Side-chain substitutions in a minibinder for a Pyrodictium lipoate–protein ligase

The target is a lipoate–protein ligase from Pyrodictium, or possibly one domain of it. Its site consists mainly of strands and adjoining loops, with aromatic and aliphatic side chains lying among charged ones. The binder is an 85-residue minibinder.

Target sequence: MPHLVSSLHSVYKVIRIPGGKTLEITMTVDEECKIVYISISGDFFVYPPEALEMLERELQGCSNTDCITNMVSRTHKSAKALGFTWKQLAETITKLYRTACSSTDT

Starting binder sequence: GQLFEEEFVFEVPGDNLTDAQIARFENKPLSNGLMTVRMDIERVGDRLIVRLTVTSKIPLDPNDPEVRRDMLEAVEFHIDIIRSQ

Modelled complex:
Amino acid sequence: MPHLVSSLHSVYKVIRIPGGKTLEITMTVDEECKIVYISISGDFFVYPPEALEMLERELQGCSNTDCITNMVSRTHKSAKALGFTWKQLAETITKLYRTACSSTDT
Amino acid sequence: GQLFEEEFVFEVPGDNLTDAQIARFENKPLSNGLMTVRMDIERVGDRLIVRLTVTSKIPLDPNDPEVRRDMLEAVEFHIDIIRSQ
């Protein structure tokens, strides 16, 4: 069969938060809709600095939107952000995740 | 990749932070996935001299007013964090 489906699917999005800053997100999911890579960057700021990196690591392995919202909620308990609310971040990641998983449907 | 380093200096009124707040400041930077912003604070008279050391994956124009405004926002955000501790 000539059309082999890739086992990984990557999406990249630049998102302007209303009233806030710009988010740049790269996300890769596998065929089971598990996040295998995510990078979150932009012109916002997060404190402490390790919080965003830890969130990226914790989001790896998420296979549903509840996992995503739970990881962001955990980060909110120990971190502060300038340029987005943690609710906005969770909604943005969830929307991108749904887009990435729709692309893996064949 | 190449890292770029830039320095910004701001003066803010001395009553933004007490000496005790400055002394307990852990000096952890801010981050955004592209850069880290370390803040150092020194009291000079009735002013605070705030020095930002920025390490970035992308080039920054230190003379761009928009960049300078974003860095001043970072100073204010960082000061608020220190006050809340």

All structures and binding changes here come from computation, and none has been observed experimentally.

At the start, binder L30, N32, M35, V37, A74 and F77 gather around target F45. The binder's second helix also reaches target K21, Y47 and K80. Each new design is built on the best so far, called the working design, and compared with it. Substitutions always refer to the binder.

The first design, F77L, is predicted to impair binding severely. In the second helix, F77 lies against target F45, K80, A81 and L82, but with leucine there is no reliable bound structure. Leucine is hydrophobic too, so the size and flat face of the ring probably matter.

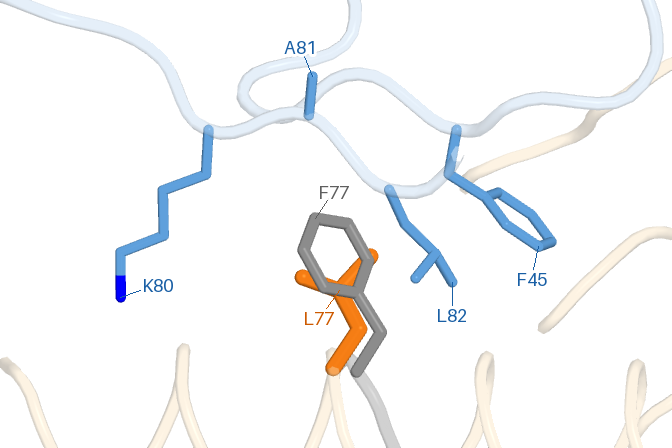
F77L beside target F45, K80, A81 and L82, with the old side chain gray, the new one orange and target residues blue. These views use one predicted model apiece and draw its polar contacts as dashes; the text follows the consensus of the predictions, so the two can differ.

Combining L30I and N32M in a binder loop is expected to reduce affinity. L30 rests on target F45 and Y47, whereas isoleucine only grazes F45. N32 hydrogen-bonds to the backbone of target G42 and F44, while methionine makes only a backbone-to-backbone bond with G42, though it still contacts F44 and F45. Binder M35 and H78 gain contacts, but either substitution could account for the net loss.

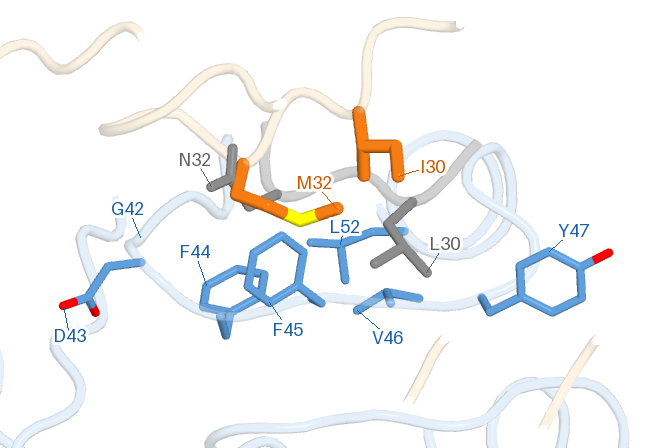
N32M and L30I with target G42, D43, F44, F45 and Y47.

With F77D, computed binding goes down sharply. The ring's contacts give way to an uncertain binding arrangement, plausibly because aspartate puts a small, charged group where a broad nonpolar surface was. The starting binder remains the working design.

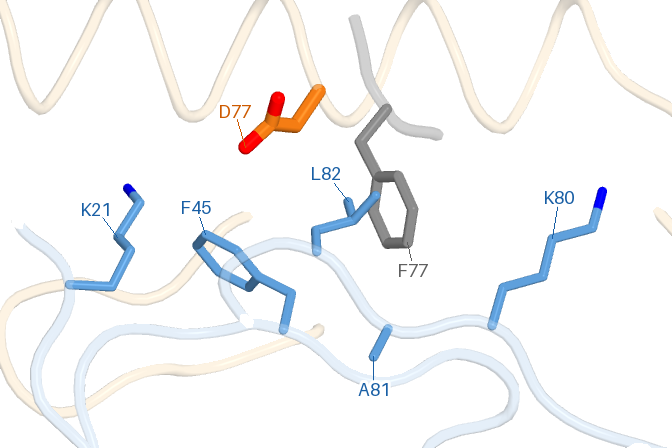
F77D near target F45, K80, A81 and L82.

The design carrying F10Y, in the first strand, and I58V, in a loop, is superior by the score. Neither position touches the target consistently, before or after. Elsewhere, binder F25, L30 and H78 gain contacts with target Y47, P49 and F45, respectively, while N32 loses its hydrogen bond to target F44. The effect may be indirect, through the binder's own packing, and cannot be assigned to either substitution. Both enter the working design.

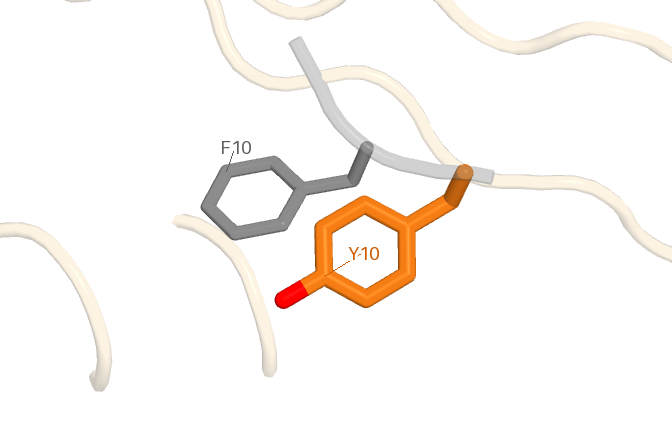
F10Y, with the old binder overlaid on the new pose and no target residue near enough to draw.

M35Y, in the second strand, is predicted to impair binding. Methionine fits against target F45, which tyrosine scarcely reaches, and the salt bridge from binder E73 to target K21 disappears. A flexible chain seems to suit this space better than a rigid ring.

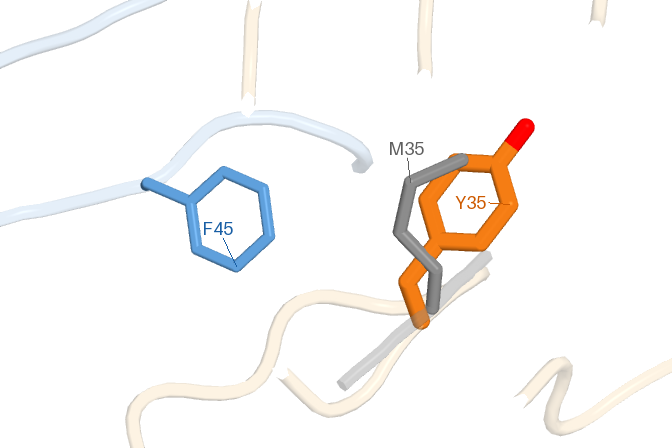
M35Y beside target F45.

Pairing M35F with F77Y gives a design that is far inferior by the score. Phenylalanine at 35 loses most of methionine's contact with target F45, as tyrosine did. Y77 adds hydrogen bonds to the backbone of target Y47 and K80, but gives up the packing against Y47 that F77 has in the working design. This pair alone cannot show which change costs more.

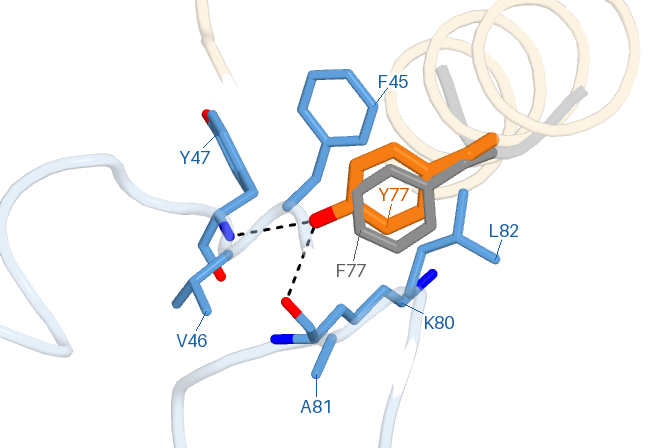
F77Y with target F45, Y47, K80, A81 and L82.

F77H is expected to reduce affinity greatly. In place of phenylalanine's contacts with target F45, Y47 and K80 to L82, the model finds no dependable placement for the binder. Histidine is aromatic, but probably too small and polar for this spot.

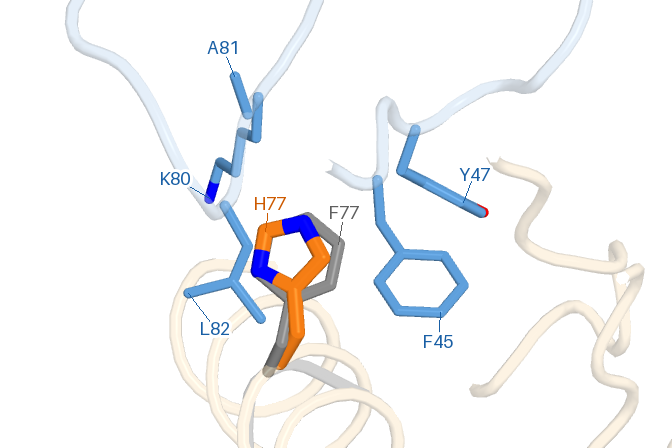
F77H near target F45, Y47, K80, A81 and L82.

When F77Y is made alone, computed binding goes down steeply. Tyrosine again trades packing on target Y47 for two backbone hydrogen bonds, and binder M35 loses contact with target F45. One added hydroxyl is therefore enough for a large predicted loss, perhaps because it must shed water and displaces a closely fitted ring. New hydrogen bonds do not necessarily make a better interface.

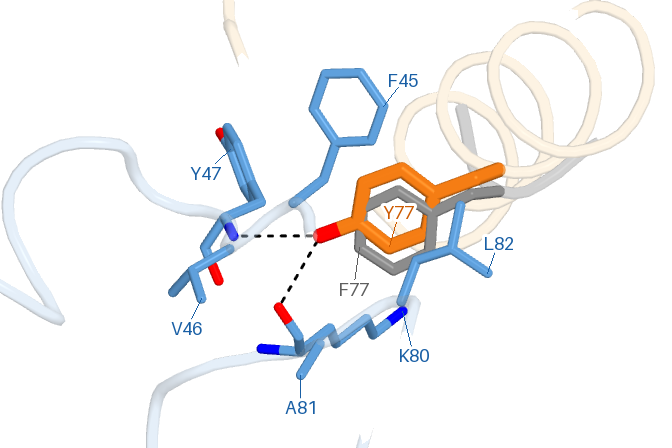
F77Y as a single substitution, with target F45, Y47, K80, A81 and L82.

L34Y leaves predicted binding about the same. Like leucine, tyrosine at this loop position rests against target D43, and it adds a hydrogen bond to target K21. That bond may be worth little if water competes for it. The working design keeps L34.

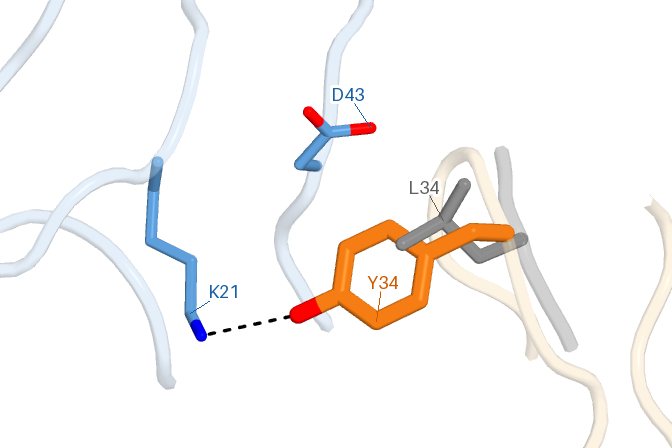
L34Y with target K21 and D43.

Together, N32Y and L34H are predicted to impair binding substantially. N32 sits against target D43, F44 and F45, but tyrosine contacts K21, F45 and L82, while residue 34 moves from target D43 to G20. The whole binder shifts, parting K28 and L30 from target P49, and L30 from Y47. New salt bridges, from binder R24 to target E50 and binder K57 to target D43, do not compensate. The loop may lack room for a ring at 32, though that change is not isolated.

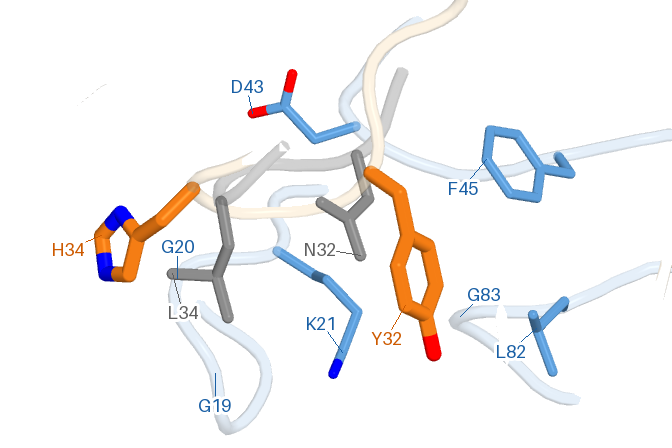
N32Y and L34H, with the old binder overlaid on the new pose, near target G20, K21, D43, F45 and L82.

The design with L30F and L34I is inferior by the score. F30 retains leucine's contacts with target F45, Y47 and P49, and I34 stays on target D43. Binder K28, however, loses touch with target P49. The larger ring may crowd it away, although the two substitutions cannot be separated here.

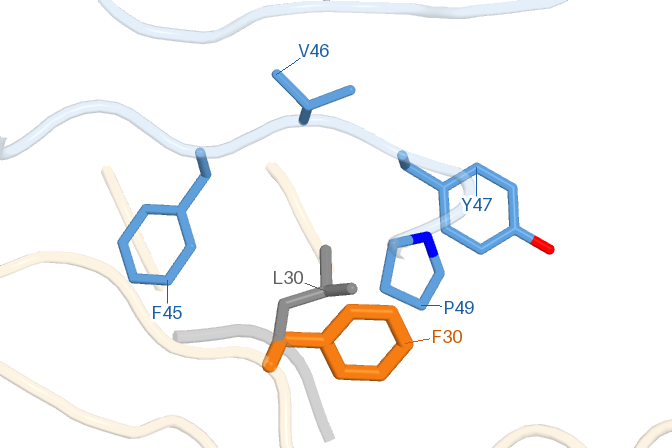
L30F with target F45, Y47 and P49.

Computed binding goes down a long way with L30V and L34F. Valine keeps target F45 and P49 but no longer reaches Y47, while F34 contacts target D43 as leucine did. Since the similar tyrosine was tolerated at 34, the shorter side chain at 30 is the likelier cause, though this is unproven.

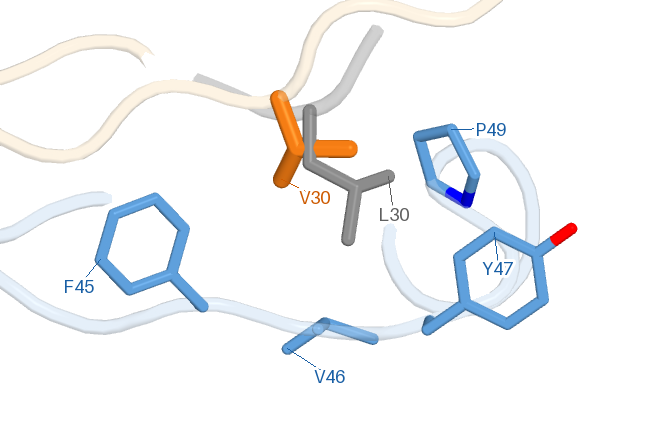
L30V with target F45, Y47 and P49.

L30I combined with R69K is expected to reduce affinity markedly. Isoleucine contacts the same target residues as leucine, F45, Y47 and P49, and neither arginine nor lysine at 69, in the second helix, engages the target steadily. The contacts do not explain the drop. Still, every design replacing L30 has lost ground, always alongside another substitution, which hints that leucine's exact shape matters.

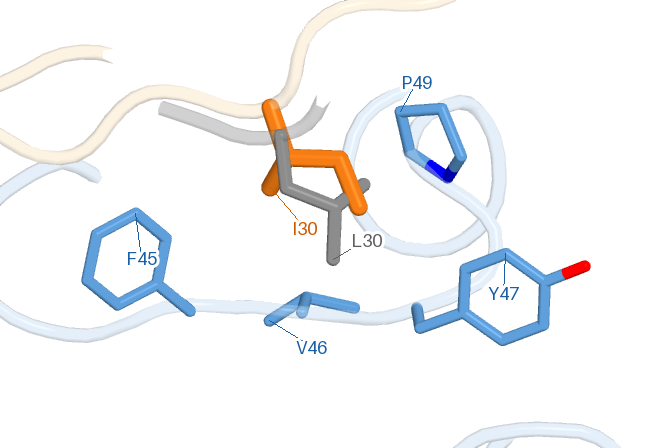
L30I with target F45, Y47 and P49.

S31W is much inferior by the score. Serine and tryptophan both only brush target F44 and F45, so the added bulk buys no packing. Strain in the loop is possible, but the contacts offer no explanation.

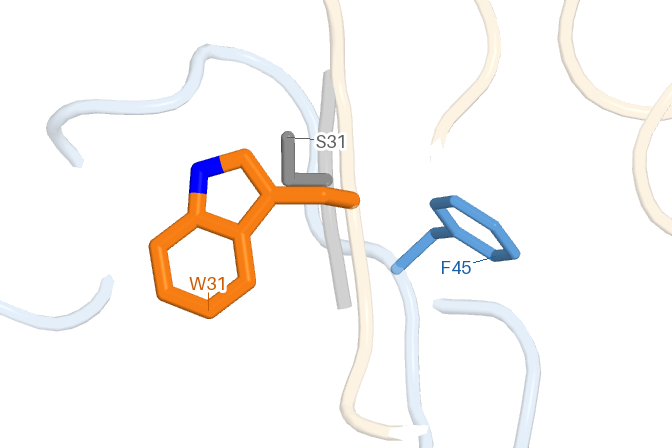
S31W beside target F45.

With F25D and N32F, the design is predicted to impair binding heavily. F25, in the first helix, normally covers target Y47, and N32 lies along target D43 to F45, but the variant yields no trustworthy complex. Either replacing a nonpolar contact with a charge or forcing a ring into the loop could be responsible.

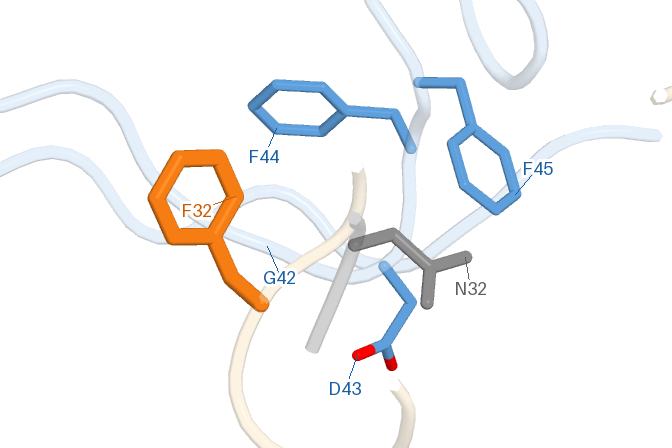
N32F, with the variant overlaid on the earlier design's pose, near target G42, D43, F44 and F45.

R24D together with L34I is expected to enhance affinity. In the first helix, R24 has no lasting target contact, and aspartate only skims target Y47. I34 touches target D43 more lightly than leucine did. These contacts do not account for the gain, and because L34I also appeared in an inferior design, it cannot be called helpful by itself. Both substitutions join the working design.

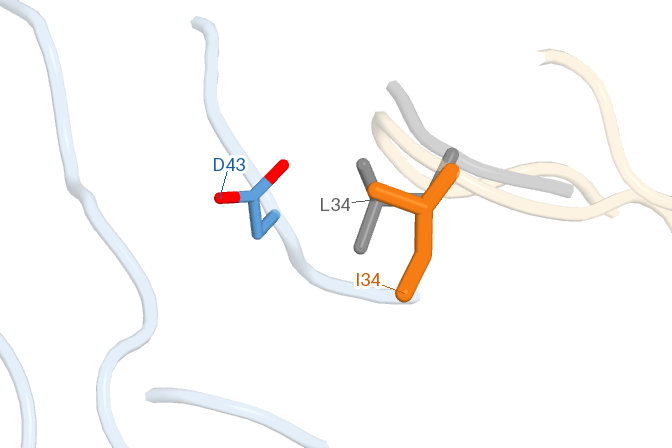
L34I beside target D43.

K28E sends computed binding down sharply. In the working design, this loop lysine lies against target P49 and forms a salt bridge with target E50. Glutamate keeps the P49 contact but brings a negative charge close to E50, so attraction turning into repulsion is the likely cause.

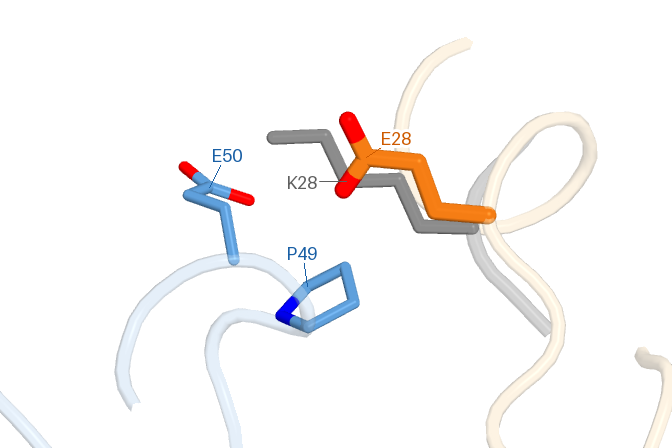
K28E with target P49 and E50.

G33I is predicted to improve binding. Glycine offers only a backbone hydrogen bond to target G42. Isoleucine preserves it and adds side-chain packing against target G42 and D43, apparently covering surface that was left unused. Binder I34 settles onto D43, N32 bonds to the D43 backbone and S84 bonds to target K80, while binder H78 leaves target F45. The N32 bond also appears in several inferior designs, so the new packing is the more persuasive explanation. The working design takes on G33I.

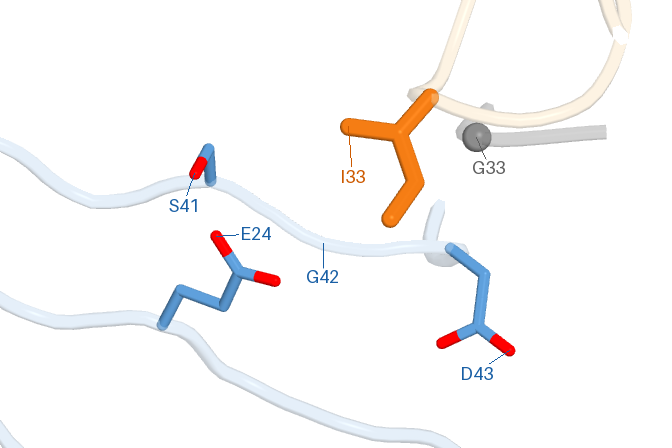
G33I with target E24, S41, G42 and D43.

The best design overall carries F10Y, R24D, G33I, L34I and I58V. It is far superior to the start by the score, and its interface is modelled with confidence.

Final binder sequence: GQLFEEEFVYEVPGDNLTDAQIADFENKPLSNIIMTVRMDIERVGDRLIVRLTVTSKVPLDPNDPEVRRDMLEAVEFHIDIIRSQ

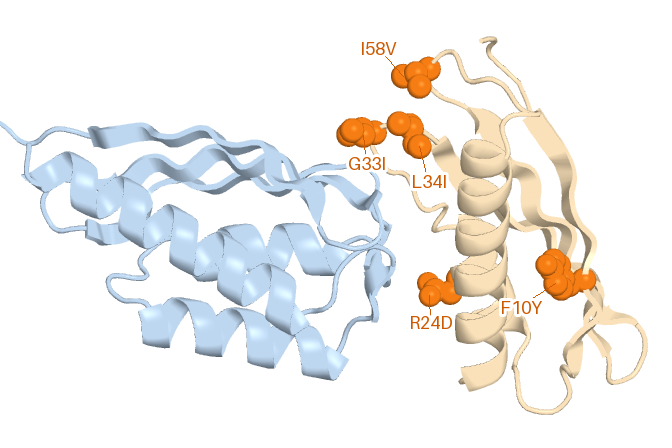
The final complex, with the target pale blue, the binder pale orange and side chains that differ from the start as orange spheres.

For this target, the predictions favor a close, largely nonpolar fit around its F45 and Y47. Binder position 77 needs phenylalanine, with smaller, charged and hydroxyl-bearing replacements all faring badly. Flexible methionine is preferred to a ring at 35, and leucine appears best at 30. Binder V37 and A74 complete the cover on target F45, and F25 and I81 that on target Y47, although none of these four was varied alone.

Along target G42 to F45, the predictions favor compact asparagine at binder position 32 and isoleucine at 33, with more latitude at 34. Binder position 28 should offer a positive charge to target E50. Binder D70 and E73 pair with target K21, and S84 bonds to target K80, though these positions are untested. The changes to avoid are bulky rings at 31 and probably 32, a negative charge at 28, and hydrogen bonds gained at the expense of packing around the target's aromatic rings.